Client: The target is dolichyl-phosphate mannose synthase from Myxococcota: MTHALRDARHENARGADAGGADTSDGRAEARTPSTVPTPMPFTPGQPLASTWLSRACVIVPALDAERTLPSVIQSLRASLPFLADAILVIDDGSRDRTASVAARLGCEVLSHGKNRGKGAALRAGLSTALARGCEVALTVDADGQHPGEDACRVMLASDDPEALVLGIRDLDRAGAPKKNRFSNGISNMFLSRFAGRALRDTQCGLRRYPVRRTLALGARGEGYDFEGEILLRAAWAGVTIVEEPIQVLYPEDRVTHFHVVRDPFRIVRTVVAALGERGLRG

The starting minibinder is: MSDERREKLLRKLEVEIQFLRKTVKDDDDDDRFFLNVFLSFIFFLLRQLPRIPGDDNDDLFEEVADVVKEILRMMYRFLDDDDDDDDKKKR

The two are predicted to dock like this:
Amino acid sequence: MTHALRDARHENARGADAGGADTSDGRAEARTPSTVPTPMPFTPGQPLASTWLSRACVIVPALDAERTLPSVIQSLRASLPFLADAILVIDDGSRDRTASVAARLGCEVLSHGKNRGKGAALRAGLSTALARGCEVALTVDADGQHPGEDACRVMLASDDPEALVLGIRDLDRAGAPKKNRFSNGISNMFLSRFAGRALRDTQCGLRRYPVRRTLALGARGEGYDFEGEILLRAAWAGVTIVEEPIQVLYPEDRVTHFHVVRDPFRIVRTVVAALGERGLRG
Amino acid sequence: MSDERREKLLRKLEVEIQFLRKTVKDDDDDDRFFLNVFLSFIFFLLRQLPRIPGDDNDDLFEEVADVVKEILRMMYRFLDDDDDDDDKKKR
């Protein structure tokens, strides 16, 4: 955490140290005052590619996450300070105080009223991000498995705002249960085969999405199959996919809603339907 | 030609799945239930294969069949991986 945070703050400090190009000295009346220092991880005066970071947001799908959400939000704000005010929590019908906790933390909250599934939550979050003019959205689970340093690594892993960036875990090193490793392996093998490229962790929820292009893929899955369906459709559409190694934690108080049997089954059914649709378009 | 090849592949997969089903039936109850759900899923995929139109979709048919084969291999490896449960710290 501290090294990734220091790198992000160090890049901002280098931009400030490069303040010899400081535009605050200019006759700025014809210029918009661009002197407000938003904590962005790019060098001032860079071309358009760096400005897309100012049009980014974080989407946190949450279900019954009142206990873990505060530390997740705090870690994101510490590691990605330029997104501290751009966090959208999607409350997917929590029965606990998830929505009120998110609101007290100062996050924008979208509540579904009842559980519709992670795919529906992510789709709603991406649609909201598009409406806010975001080009890029970082998705982070509310279960505390991913430190903010890894979220920062995923956010910054590619200079291409049209790239889909995937956090990839080492489940063996993380000590994941045998059945979780098997289910993940099935998903990875299946999706890699039909996507036509190797995909090393198809079930990780820590991702950076190109917002408009991702919505245009038309993924329809309501549960965890949405995240797998996106990978398949992205690969077929020629979206650049970048895989960034990340750490994963198995804290004792984690809350998980992934079902090691049902959710891979939904993923495979969704892939079969998408393949049938693609064959008919021939 | 592709219809006969498809039918022969389907019969081979069905034989392998029936053999695995017997092996899973003799395993412990937790792993048996877990793997039976994936077996049911494989049977579902097999029932979709004949519905794939023949001419321009032979590659799709073979890709799905190969995925079924790989899942079967992974299930056999899972069944052979007994000692990992003993290795999990007795808490």

Consultant: All structures and binding outcomes here are computed predictions, not experimental measurements.

Client: Give me a verdict on E63F in the binder: tighter, looser, or the same binding?

Consultant: Far looser, by prediction. Glu63, on binder helix 3, lies against target Arg193 and Phe194 and forms a salt bridge with the arginine. With phenylalanine there, no reliable bound arrangement emerges. A rigid ring may suit this spot less than a flexible chain with a charged tip. The starting design remains our reference for comparison.

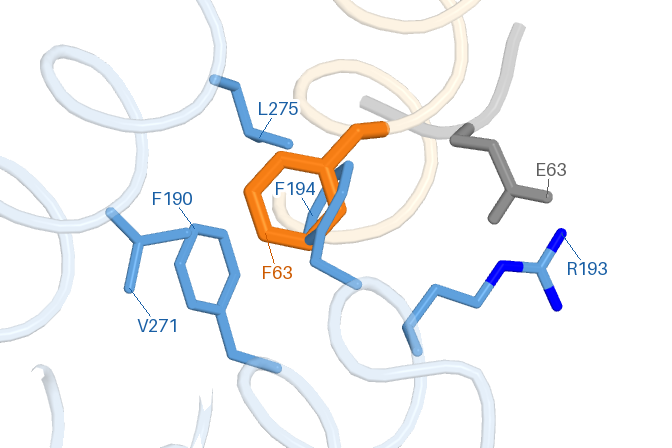
E63F laid onto the earlier design's pose near target Arg193 and Phe194, with the old side chain gray, the new one orange and target residues blue. In every panel, a dashed line is a polar contact in that particular model; the discussion ignores those that don't recur across predictions.

Client: What's the verdict on M74V with D81W?

Consultant: Unfavourable, with much weaker predicted binding. Binder Met74 rests on target Gly185 and Ile186, while binder Asp81 only grazes target Lys178. The variant cannot be placed with confidence. Short, branched valine may fail to reach the surface methionine covers, though the bulky tryptophan could also be responsible.

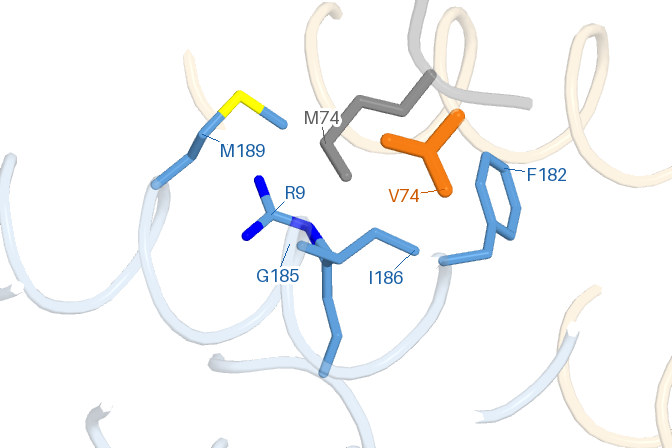
M74V beside target Phe182, Gly185, Ile186 and Met189.

Client: Would the variant with L60I and V64I bind more weakly than the reference, or more strongly?

Consultant: Probably neither; the predictions are roughly equal. Binder Leu60 contacts target Phe194 and Leu275, whereas Ile60 just brushes Leu275. Binder position 64 keeps its contact with Phe194, and binder Asp30 gains a salt bridge to target Lys179. These conservative hydrophobic replacements seem tolerated, but they are not kept.

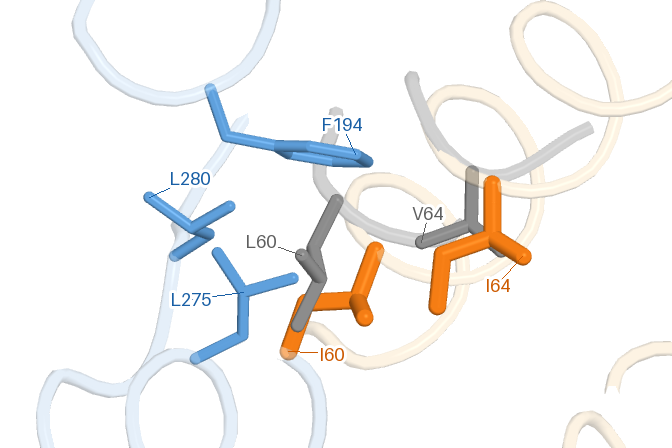
L60I and V64I with target Phe194, Leu275 and Leu280.

Client: And L60M: tighter, looser, or the same?

Consultant: Looser, as modelled. Leucine's contacts with target Phe194 and Leu275 give way to an uncertain placement of the binder. Methionine is also hydrophobic, so perhaps this position prefers a compact, branched side chain such as leucine or isoleucine.

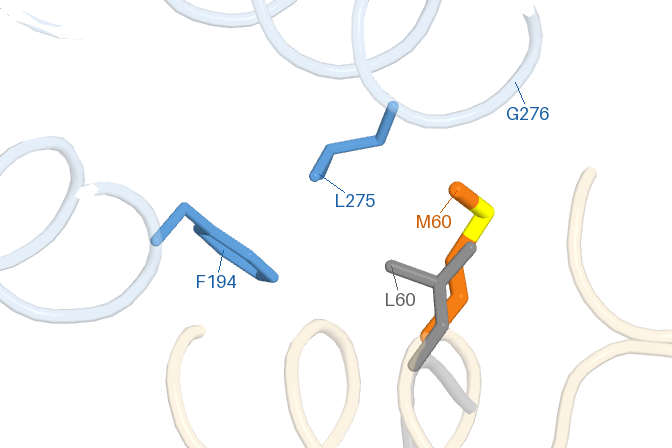
L60M laid onto the earlier design's pose, near target Phe194, Leu275 and Gly276.

Client: What's the verdict on F34Q with E63K?

Consultant: Unfavourable: predicted binding falls sharply. Phe34, on binder helix 2, nestles among target Lys179, Phe182, Val260 and Val261, and binder Glu63 pairs with target Arg193. The variant has no dependable pose. Glutamine gives up a broad nonpolar face and lysine reverses a charge, but this pair cannot separate their effects.

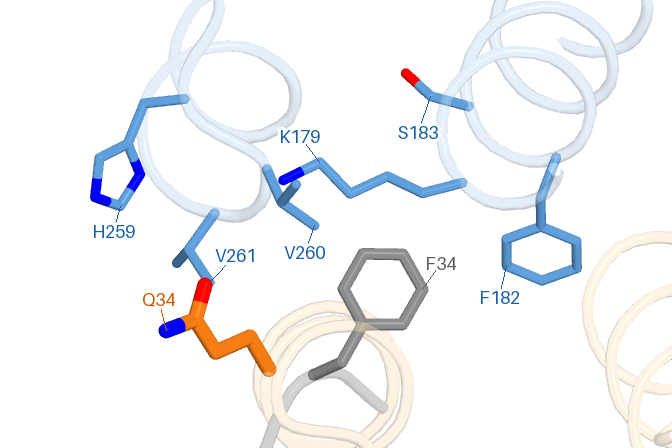
F34Q among target Lys179, Phe182, Val260 and Val261.

Client: Would F41V with M74R bind more weakly or more strongly?

Consultant: More strongly, the prediction says, so this becomes the reference. Like methionine, binder Arg74 touches target Ile186, but it also reaches Met189 and hydrogen bonds to the backbone of Gly185. Glycine leaves its backbone accessible, which plausibly suits a long hydrogen bond donor. Binder position 41 shifts from target Phe265 and Val268 to Pro264 and Phe265.

Elsewhere, binder Phe44 gains target Val268 and binder Ile52 gains target Val272 and Gly276, while binder Phe34 loses target Val260 and Val261. Neither replacement can take sole credit.

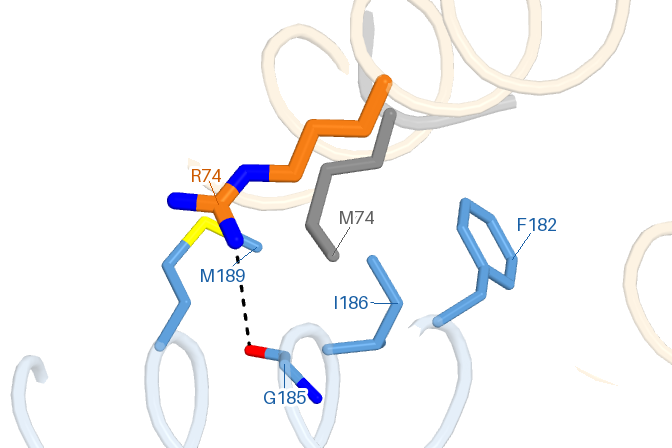
M74R with target Phe182, Gly185, Ile186 and Met189.

Client: Tighter, looser, or the same for R74I with D81Y?

Consultant: Much looser, by prediction. In the reference, binder Arg74 hydrogen bonds to target Gly185, and binder Asp81 has a backbone hydrogen bond with target Lys178. No convincing complex emerges for the variant. Isoleucine's side chain cannot donate arginine's bond, although an aromatic ring at 81 is again an alternative explanation.

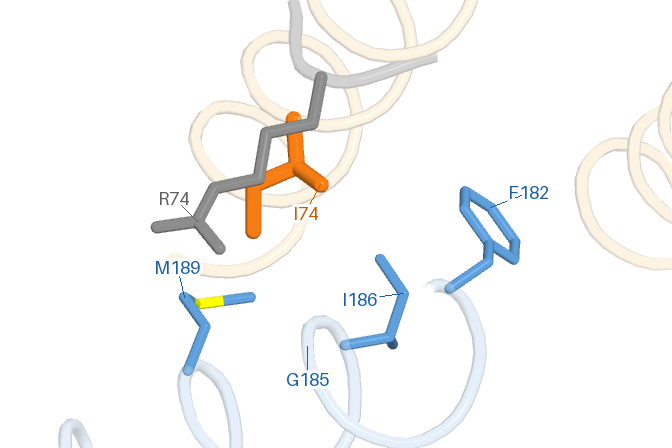
R74I near target Gly185, Ile186 and Met189.

Client: What's the verdict on D30E with D82Y?

Consultant: Unfavourable, with far weaker binding expected. Binder Asp30 only skims target Lys179, while binder Asp82 forms a salt bridge with target Lys178. The variant's contacts are too uncertain to read. Glutamate preserves its position's charge and tyrosine does not, so I suspect the lost pairing with Lys178, without proof.

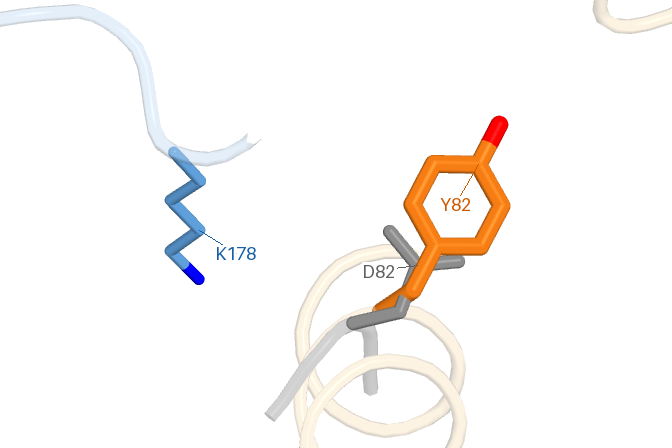
D82Y beside target Lys178.

Client: Would F44Y with E63K be weaker than the reference, or stronger?

Consultant: Stronger, as computed, and both replacements carry forward. Binder Tyr44 keeps phenylalanine's contacts with target Phe265, Val268 and Arg269; its hydroxyl may suit that partly polar setting. Binder Glu63 touches only target Phe194 by this stage, whereas Lys63 lies along Arg193 too, presumably using its hydrocarbon stem. A salt bridge there thus appears dispensable.

Binder Pro53 also gains target Leu280, while binder Ile52 and Arg74 lose target Gly276 and Met189, respectively. Which replacement drives the gain is unresolved.

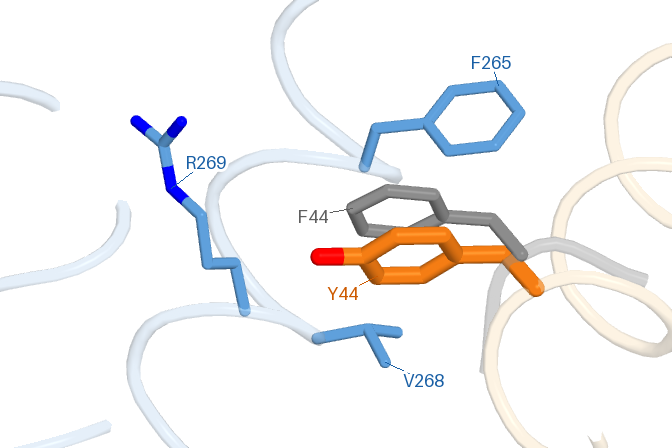
F44Y with target Phe265, Val268 and Arg269.

Client: Give me a verdict on D31R with I71L: tighter, looser, or the same?

Consultant: Far looser in the prediction. Binder Asp31 forms a salt bridge with target Lys179, and binder Ile71 sits against target Ile186 and Met189. The variant finds no trustworthy pose. Arginine could repel the lysine, and leucine's different branching could disturb the hydrophobic fit.

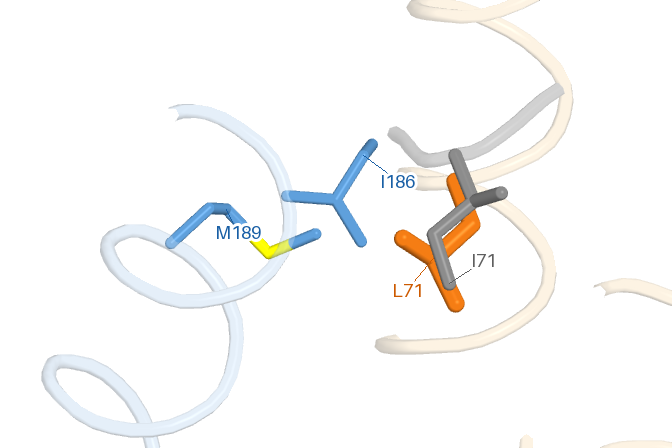
I71L beside target Ile186 and Met189.

Client: What's the verdict on F38Y with V41M?

Consultant: Neutral. Predicted binding is essentially unchanged, and the reference stays. Either ring at binder position 38 contacts target Phe182, Ser183 and Ile186, with tyrosine adding a hydrogen bond to Ser183. Binder Met41 meets target Pro264, Phe265 and Val268, as valine does. The new bond may merely repay the cost of taking a hydroxyl out of water.

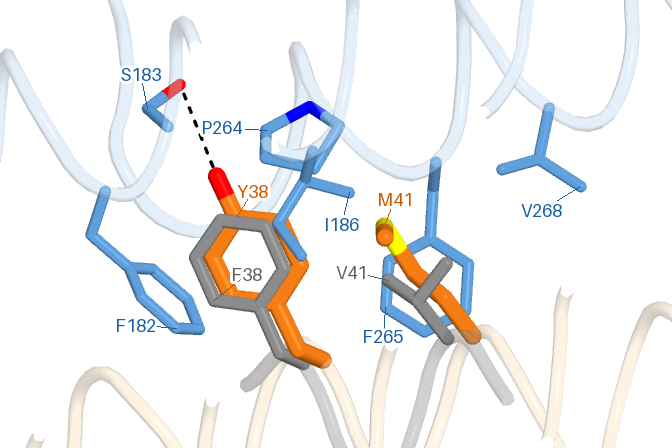
F38Y and V41M with target Phe182, Ser183, Ile186, Pro264, Phe265 and Val268.

Client: Would the D27T variant bind more weakly or more strongly?

Consultant: More strongly, by prediction, making it the new reference. Binder position 27 lies in a loop, and neither aspartate nor threonine holds a steady target contact, so local contacts don't explain the gain.

Elsewhere, binder Asp30 gains a backbone hydrogen bond with target Lys179, and binder Tyr44 and Leu45 reach target Val272 and Phe190, respectively. Binder Leu35, Val41 and Ile52 lose their respective contacts with target Phe182, Pro264 and Val272. Removing a charge from this acidic stretch may alter how helix 2 settles.

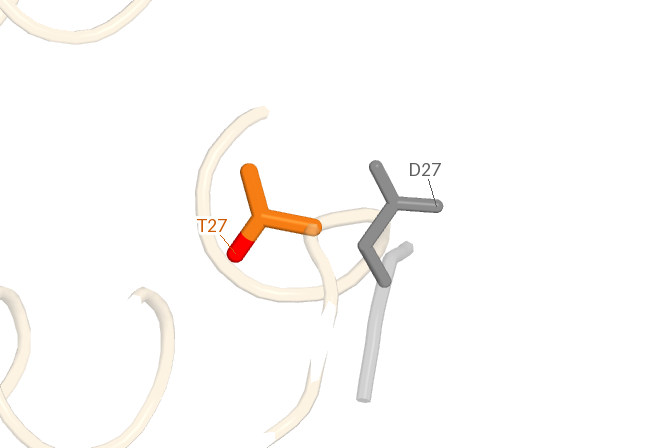
D27T in the binder, with no target residue close enough to be drawn.

Client: Is S40A with V41M tighter, looser, or the same?

Consultant: About the same, as modelled, so neither is kept. Binder Ser40 touches target Phe265, while alanine has no steady partner. Binder Met41 retains valine's contact with target Val268 and adds Pro264, but binder Leu60 loses target Phe194. These shifts may cancel or simply matter little.

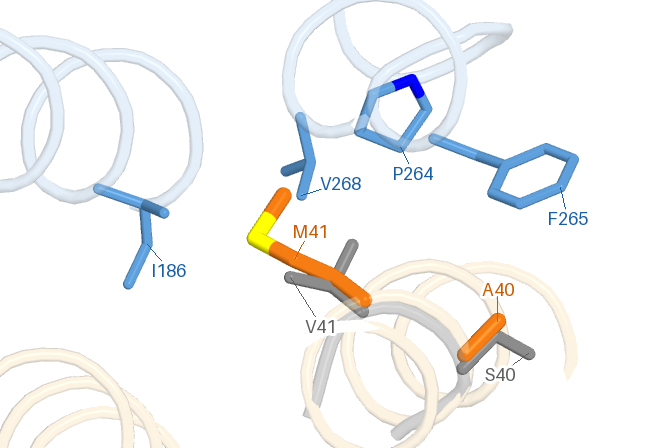
S40A and V41M near target Pro264, Phe265 and Val268.

Client: What's the verdict on M75V?

Consultant: Unfavourable, with weaker predicted binding. Met75, on binder helix 3, leans on target Phe182, which valine scarcely reaches, suggesting that length matters. The contact gains and losses that accompany D27T also reverse, so the effect may extend across the interface. Met75 stays.

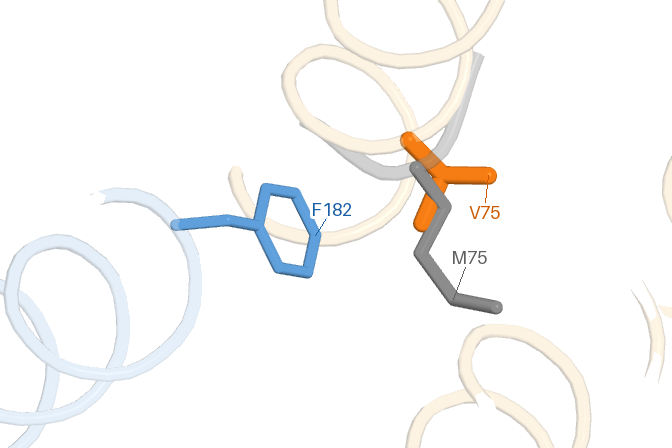
M75V beside target Phe182.

Client: Would F38Y alone be weaker than the reference, or stronger?

Consultant: Probably neither; computed binding is roughly equal. Binder Tyr38 keeps target Phe182, Ser183 and Ile186 and adds Pro264, this time without the hydrogen bond to Ser183. Binder Asp30 loses its bond with target Lys179, and binder Gln48 loses target Val272. The shared aromatic ring seems sufficient, and Phe38 stays.

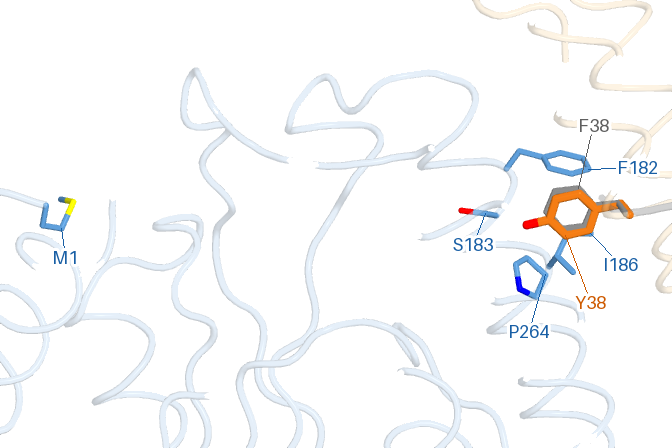
F38Y with target Phe182, Ser183, Ile186 and Pro264.

Client: And V41M alone: tighter, looser, or the same?

Consultant: Much the same, by prediction, so it is not adopted. Both side chains contact target Val268. Binder Asp30 loses its bond with target Lys179, and binder Met75 loses target Phe182. Extra length at position 41 appears to offer no net benefit.

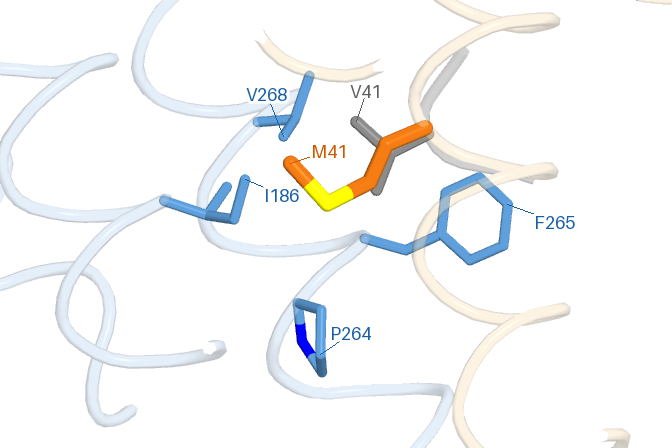
V41M near target Ile186, Pro264, Phe265 and Val268.

Client: Which design comes out best overall?

Consultant: The one carrying D27T, F41V, F44Y, E63K and M74R. It has a confidently modelled interface and is predicted to bind far better than the start: MSDERREKLLRKLEVEIQFLRKTVKDTDDDDRFFLNVFLSVIFYLLRQLPRIPGDDNDDLFEKVADVVKEILRRMYRFLDDDDDDDDKKKR

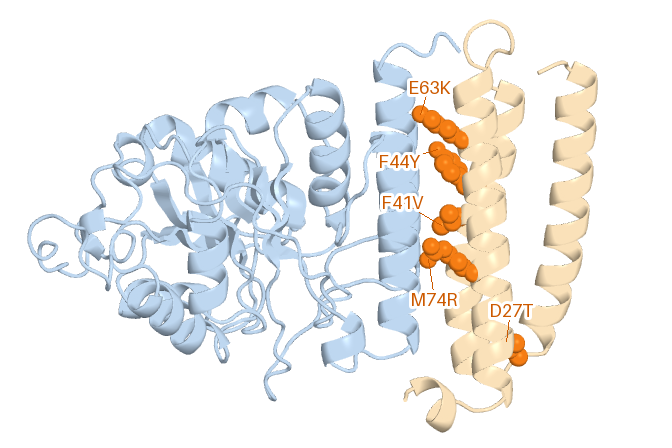
The final complex, with the target pale blue, the binder pale orange and side chains that differ from the start as orange spheres.

Client: So what does this target want from a binder?

Consultant: The predictions favour two helices covering a largely hydrophobic surface. On binder helix 2, Phe34 and an aromatic ring at 38 meet target Phe182. Valine or methionine at 41, with Tyr44 and Leu45, covers the region around target Val268. On binder helix 3, branched hydrophobic residues at 60, 64, 67 and 71 cover target Ile186, Met189, Phe190 and Phe194, while binder Met75 and Phe78 reach target Phe182.

Among polar residues, they favour binder Asp31 and Asp82 opposite target Lys179 and Lys178, arginine at 74 reaching the target's Gly185 backbone, a flexible charged chain at 63, and threonine in the loop at 27.

They argue directly against phenylalanine at 63, methionine at 60 and valine at 75. More tentatively, because the evidence comes from paired replacements, they suggest avoiding short branched residues at 74, aromatics at 81, loss of the ring at 34, and removal of the acids that pair with the target's lysines.